A nanobody against a MarR family regulator

The surface this nanobody covers is a patch where helices, strands and loops meet on its target, a MarR family winged helix-turn-helix transcriptional regulator from Companilactobacillus. All structures here are predicted, and every effect reflects a computed assessment of the interface, not a measurement.

Target sequence: MDADKINEVREFNRFYTRTLQLTNKYHLGTGLTVLESRLLLEIYENKLQTANELVALLDIDKGYLSRVLKSLVKRGYIEQTIDNADKRSKLLTLTVLGHNTLNTINKRADQQVDQLFKGLSDQEINQVISAMDFIQNKVNLD

Starting nanobody: DVQLVESGGGLVQPGGSLRLSCAASESIASWNVAAWYRQGPGEQRELVAVINSRGRPNYADSVKGRFTISRDNAKNMVYLLMSNLRPEDTAVYYCNRIDGSPWGQGTQVTVSS

A model of the two together, with the target as the first chain:
């Protein structure tokens, strides 16, 4: 890959990271970090129920994840319960507060997407989505 | 579209009990999280209880220890057992899945002496 194309891709990556506000301390104006918000999303949407599943999915340090999960429990966003089928394992679930916070995150994320592509025609939006699908298929990171 | 029919509300004295039922027109086995909401006069609808697909419940602080949510996937039913009712529990109660639409008509619970 020649240097000009590398620079173009890296330039886009810096632009898009800033546009998605991924460097902000708190995600989407909530009291949660990006990682904390991602954990709520993964526990709910992908039904990830254990810390080990989250470590495998997110490829992060297990000790660090453990500390973040304990913080989310203490702050009332998630609960850990003993799995009756495997008492070594703790199951993660969202609380009422966790669900309300995730709903706020999802609504603000939808607004962010809507604002980002404001003024595009349906054809232009479809072209953007097709390019994103092409990247996901070729990069093979999902 | 899914149809939701809430029932079991009524007029009850403080300290009383009611059992609310929610019948869904679709299989609730696919519902990740089933929920009860309530809306008081002039208030926004608020989430009061959730129960996930594995049967793990969680409650808003205002109803903890007094309310019990359950689900029966075989009967397509969600329930809310309410005990030790207080005047502030007066509301229209709705069931749904989390992020679900549309809403049923709800069932009125009125707690007064």

The target's helices supply Tyr44, Val96, His99 and Asn100, its strands Glu79, Thr81, Leu91, Thr93 and Leu94, and its loops Lys47, Gln49 and Thr95. Numbering runs sequentially along each chain and follows no antibody scheme. Mutations are always in the nanobody, and each mutant is compared with its parent, the best design so far.

The first mutant changes Val33 to Leu in CDR1 and Asn58 to Ser in CDR2. Val33 rests against target Tyr44 and His99, while Asn58 lies on target Thr95 and hydrogen bonds to Glu79 and the backbone of Val96. The mutant comes out behind in the prediction and cannot be placed reliably on the target. Serine may be too short to bridge those partners, or leucine too bulky.

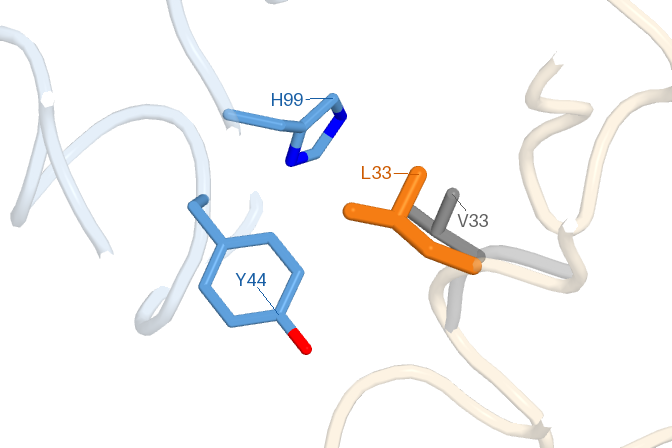
Val33 to Leu, overlaid on the parent's pose near target Tyr44 and His99, with the old side chain gray, the new one orange and target residues blue. Throughout, dashed lines are the polar contacts of just the one model drawn; the text counts only contacts that most of the models share.

Asn58 to Phe is paired with Ile98 to Phe in CDR3, where the isoleucine touches target Tyr44 and His99. This is a poorer predicted binder, with no dependable placement. Phenylalanine cannot make the asparagine's side-chain hydrogen bonds, and either ring could crowd the interface.

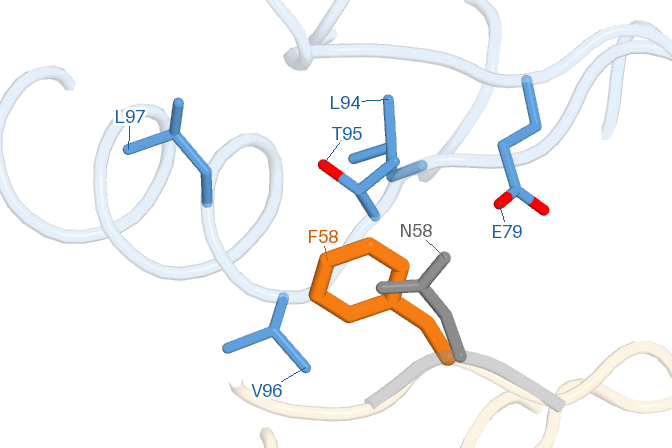
Asn58 to Phe, overlaid on the parent's pose near target Glu79 and Leu94 through Leu97.

Tyr59 to Ile alters a CDR2 residue that only grazes target Val96. The mutation is expected to hurt, and the binding position becomes uncertain. So faint a contact does not explain the loss.

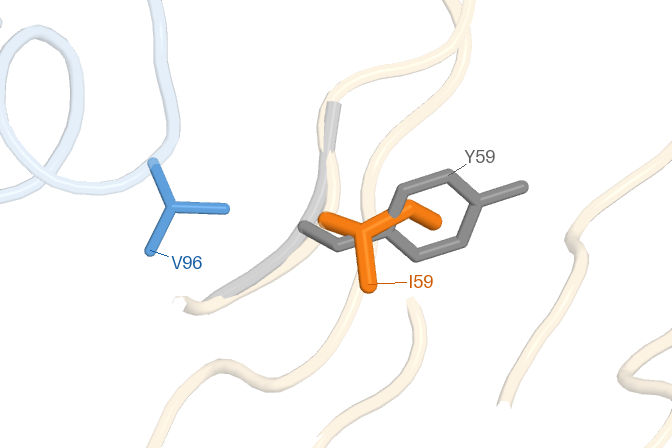
Tyr59 to Ile, overlaid on the parent's pose beside target Val96.

Val33 to Thr comes with Ser53 to His in CDR2. The valine touches target Tyr44 and His99, and the serine has no lasting partner. The mutant outperforms its parent in silico, so both mutations are kept. Thr33 retains the His99 contact but loses Tyr44, while His53 reaches target Lys47 and, in later comparisons, hydrogen bonds to Gln49. The longer reach of histidine may help, though neither mutation is tested alone.

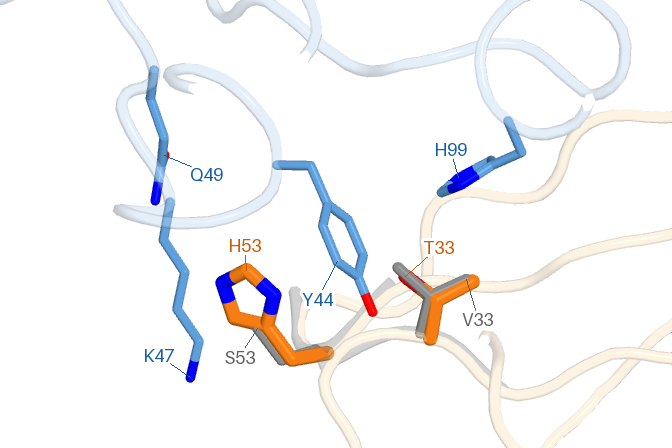
Val33 to Thr and Ser53 to His, with target Tyr44, Lys47, Gln49 and His99.

Arg56 to Val shortens a CDR2 side chain that lies across target Thr81 and Thr93. It comes out ahead in the prediction and joins the parent. Val56 touches only Thr93. A compact side chain plausibly suits this uncharged spot on the strand better than a long, flexible, charged one.

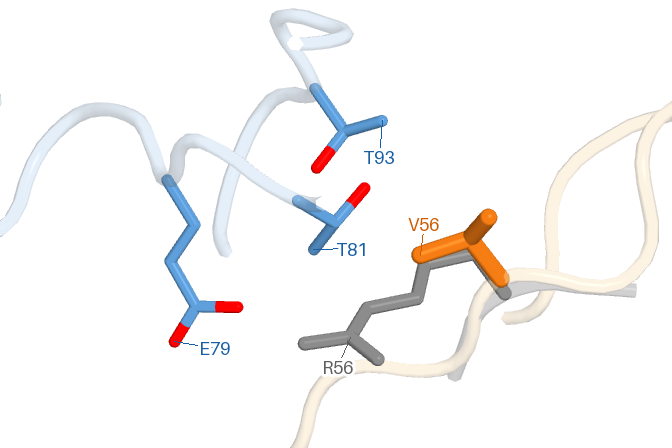
Arg56 to Val, with target Glu79, Thr81 and Thr93.

Asn52 to Ser in CDR2 accompanies Asp99 to Thr in CDR3. Asn52 brushes target Thr93, and the nanobody's Asp99 brushes target Tyr44 and Asn103. By the model, this mutant is less likely to bind. Ser52 still skims Thr93 and Thr99 settles against Tyr44, so the contacts offer no clear reason.

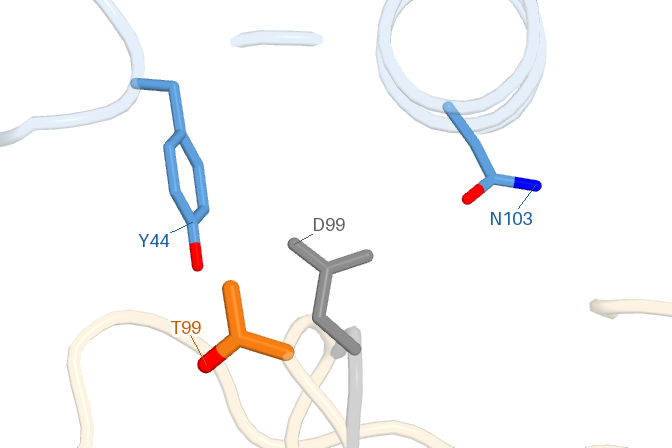
Asp99 to Thr, with target Tyr44 and Asn103.

His53 to Gln and Asn58 to Arg change the residues that meet target Lys47 and Gln49, and target Glu79, Thr95 and Val96, respectively. The mutant falls far behind in the prediction, and its placement is unresolved. Arginine could in principle pair with Glu79, but it may be too long to sit where asparagine does.

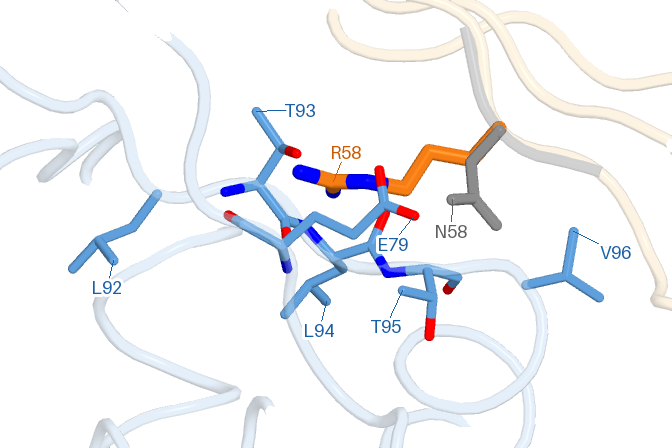
Asn58 to Arg, overlaid on the parent's pose near target Glu79 and Leu92 through Val96.

Val50 to His in CDR2 is combined with a return of His53 to Ser. Val50 nestles against target Val96 and His99, and His53 meets Lys47 and Gln49. The pair is expected to hurt badly, and no reliable complex emerges. Since earlier designs dock with Ser53, suspicion leans toward the larger, polar ring at position 50.

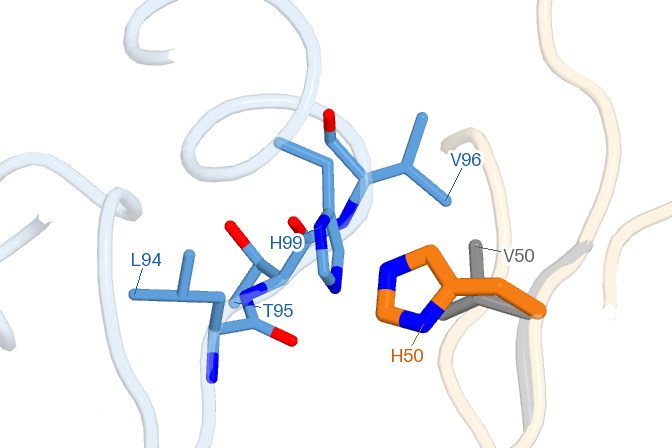
Val50 to His, overlaid on the parent's pose near target Leu94, Thr95, Val96 and His99.

Asn52 to Ser, at the light contact with target Thr93, now comes with His53 to Arg, beside target Lys47 and Gln49. This mutant underperforms in silico. Arg53 touches Lys47 but lacks the hydrogen bond to Gln49, and it brings two positive charges close together. Repulsion is a plausible cause, although Ser52, still just skimming Thr93, may share the blame.

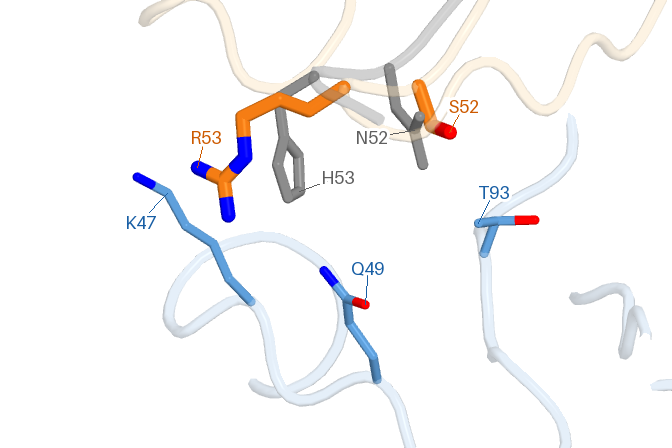
His53 to Arg and Asn52 to Ser, with target Lys47, Gln49 and Thr93.

Arg54 to Tyr replaces a CDR2 residue that touches target Gln49 and Leu91 and hydrogen bonds to Gln49. The prediction is about level, and the parent stays. Tyr54 leans on Gln49, but the Leu91 contact goes, as do the hydrogen bonds to Gln49 from positions 53 and 54. Those bonds may contribute little, or the ring may compensate.

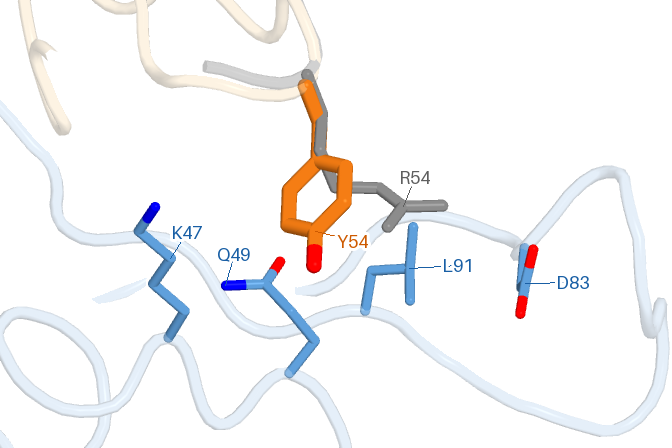
Arg54 to Tyr, with target Lys47, Gln49, Asp83 and Leu91.

Thr33 to Leu, against target His99, is joined by Asn58 to His, at the hydrogen bonds to target Glu79 and Val96. The result is a much poorer predicted binder with no settled position. Histidine can hydrogen bond, but perhaps not with asparagine's geometry, and leucine again adds bulk at 33.

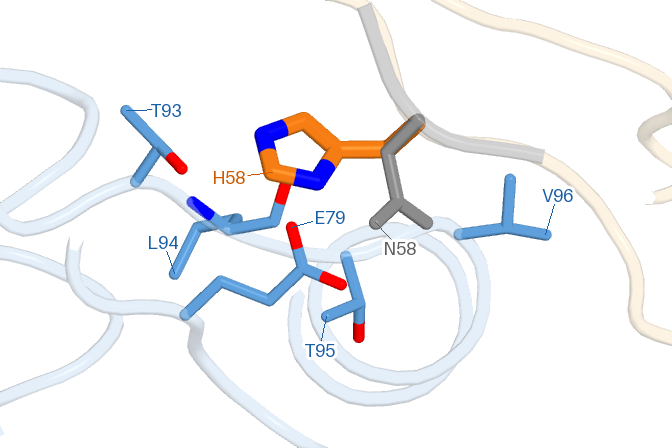
Asn58 to His, overlaid on the parent's pose near target Glu79 and Thr93 through Val96.

Asn52 to Gln and Asp99 to Ala alter the faint contacts with target Thr93 and with target Tyr44 and Asn103, respectively. The model makes this mutant far less likely to bind. Gln52 presses more fully on Thr93, Ala99 has no steady partner, and His53 loses its hydrogen bond to target Gln49. That bond also vanishes with Tyr54 at no evident cost, so the contacts do not account for so large a drop.

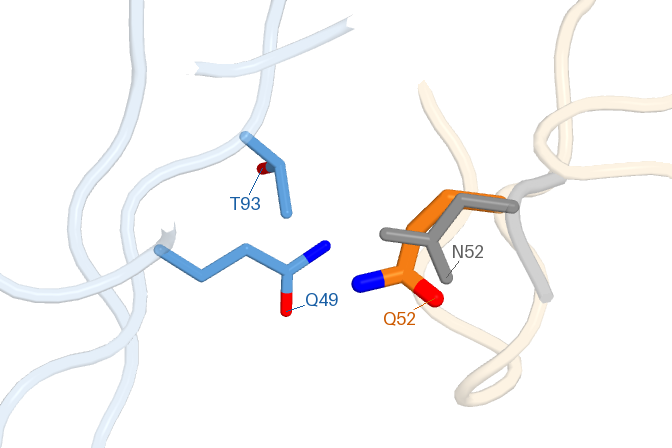
Asn52 to Gln, with target Gln49 and Thr93.

Asn58 to Leu, at the site formed by target Glu79, Thr95 and Val96, is paired with Asp99 to Glu, on the fringe of target Tyr44 and Asn103. The mutant underperforms severely in silico and has no trustworthy placement. Leucine resembles asparagine in shape but lacks its amide, which hints that polarity matters at 58, though Glu99 may also contribute.

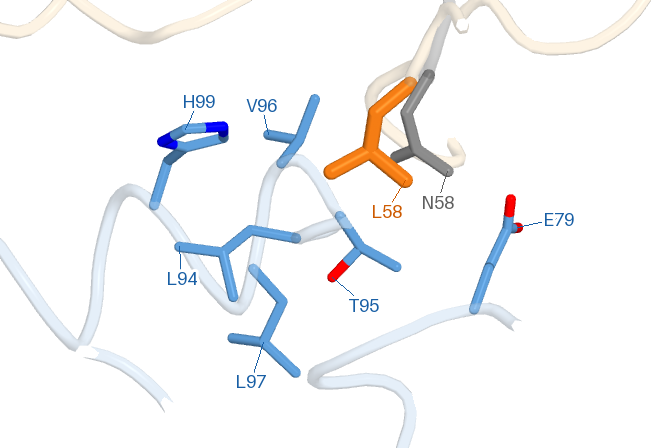
Asn58 to Leu, overlaid on the parent's pose near target Glu79, Leu94 through Leu97, and His99.

Asn58 to Arg returns, this time with Ile98 to Val, which trims the side chain lying against target Tyr44 and His99. It comes out far behind in the prediction, again without a reliable complex. Both Arg58 mutants behave alike, suggesting that a charge opposite to target Glu79 does not replace the asparagine's fit. The valine's own effect is unknown.

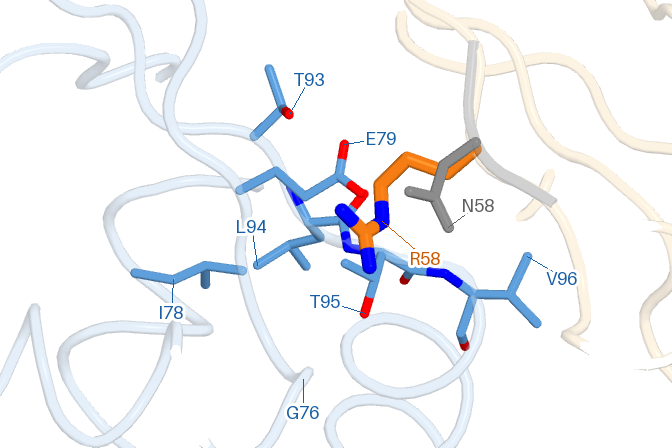
Asn58 to Arg, overlaid on the parent's pose near target Gly76, Ile78, Glu79 and Thr93 through Val96.

Thr33 to Lys and Val50 to Ala change two residues that touch target His99, with Val50 also covering target Val96. Together they are expected to hurt greatly, and the docking is uncertain. Lysine may force a long, charged chain into a tight space, while alanine may leave a gap.

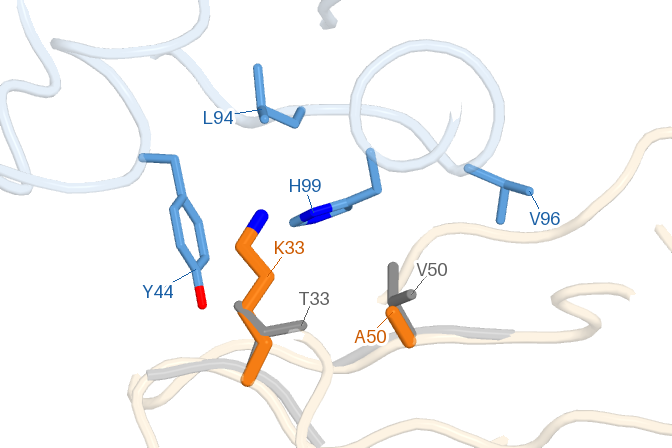
Thr33 to Lys and Val50 to Ala, overlaid on the parent's pose near target Tyr44, Leu94, Val96 and His99.

Tyr59 to Met revisits the glancing contact with target Val96. Predicted binding is essentially unchanged, and the parent is retained. Met59 also just grazes Val96, which the nanobody's Ala60 now touches. The aromatic ring thus seems dispensable, and the earlier loss with isoleucine may reflect its branching close to the backbone.

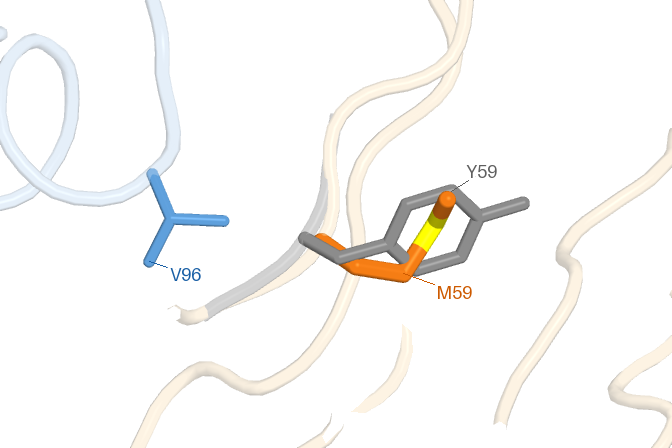
Tyr59 to Met, beside target Val96.

Arg54 to Pro and Gly55 to Glu are neighbors in CDR2. The arginine engages target Gln49 and Leu91, and the glycine has no steady contact. This is a better predicted binder and becomes the parent. Pro54 keeps the Leu91 contact, Glu55 finds no partner, and the earlier hydrogen bonds to Gln49 are lost. Meanwhile, the nanobody's Asn52 settles onto target Thr93 and hydrogen bonds to His99 and the backbone of Leu94. The pair may reshape the loop to seat Asn52, but neither mutation can take the credit alone.

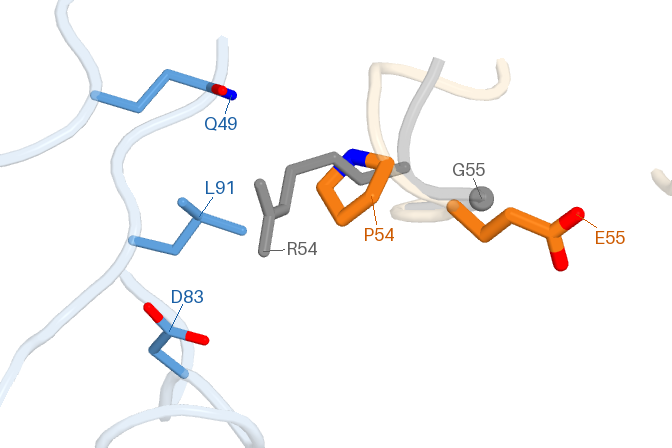
Arg54 to Pro and Gly55 to Glu, with target Gln49, Asp83 and Leu91.

Thr33 to Leu and Val50 to Phe enlarge both residues beside target His99, including the one covering target Val96. The mutant is much less likely to bind, by the model. Phe50 touches target Thr95, Val96 and His99, but Leu33 hardly reaches His99, and the whole nanobody shifts. Its framework Gln44 and Leu47 gain contacts, while its Asn32 loses hold of target Tyr44 and Lys47. The added bulk probably pries CDR1 away.

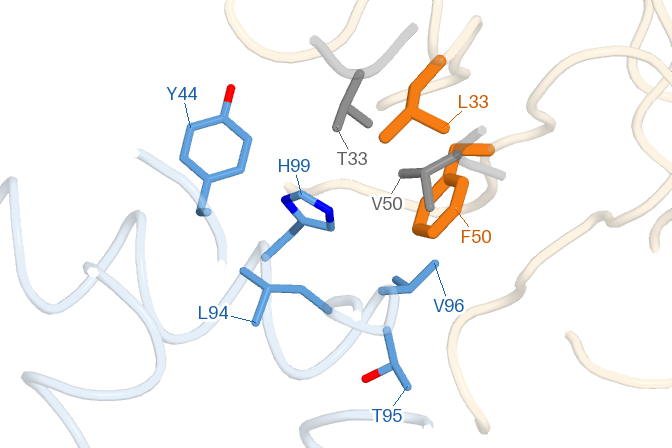
Val50 to Phe and Thr33 to Leu, with target Tyr44, Leu94, Thr95, Val96 and His99.

The best design overall carries Val33 to Thr, Ser53 to His, Arg54 to Pro, Gly55 to Glu and Arg56 to Val. It comes out far ahead of the start in the prediction, and its modelled interface is moderately confident.

Final nanobody: DVQLVESGGGLVQPGGSLRLSCAASESIASWNTAAWYRQGPGEQRELVAVINHPEVPNYADSVKGRFTISRDNAKNMVYLLMSNLRPEDTAVYYCNRIDGSPWGQGTQVTVSS

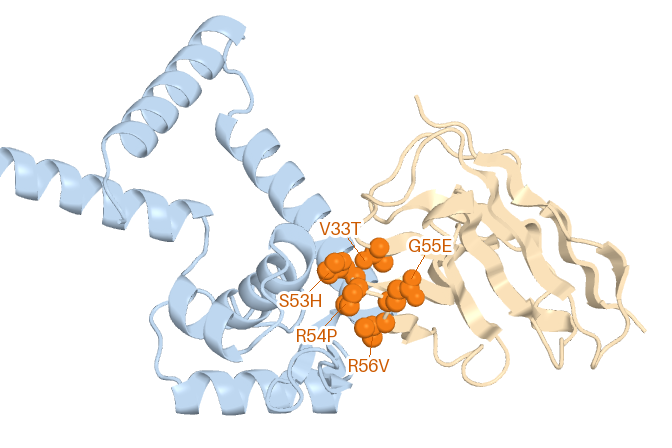
The final complex, with the target pale blue, the nanobody pale orange and side chains that differ from the start as orange spheres.

On the target's helices, the predictions favor modest, closely fitting side chains. These are the nanobody's Thr33 against His99, Val50 against Val96 and His99, Ile98 against Tyr44 and His99, and framework Leu47 against Val96 and Asn100. Among the strands and loops, they favor compact residues, with Pro54 on target Leu91 and Val56 on target Thr93, alongside His53, whose backbone hydrogen bonds to target Gln49 in the final model.

Short amides supply most of the hydrogen bonding. The nanobody's Asn32 bonds to the backbone of target Tyr44, Asn52 to His99 and the Leu94 backbone, and Asn58 to Glu79 and the Val96 backbone. Every replacement of Asn58 leaves the complex uncertain, although each comes with a second mutation.

With the same caution about paired mutations, the predictions argue against extra bulk at 33 or 50, shrinking Val50, positive charge at 53 beside target Lys47, and replacing Asn52 or Asp99. Isoleucine at 59 is disfavored on its own. What this surface appears to want is compact packing and well-placed asparagines.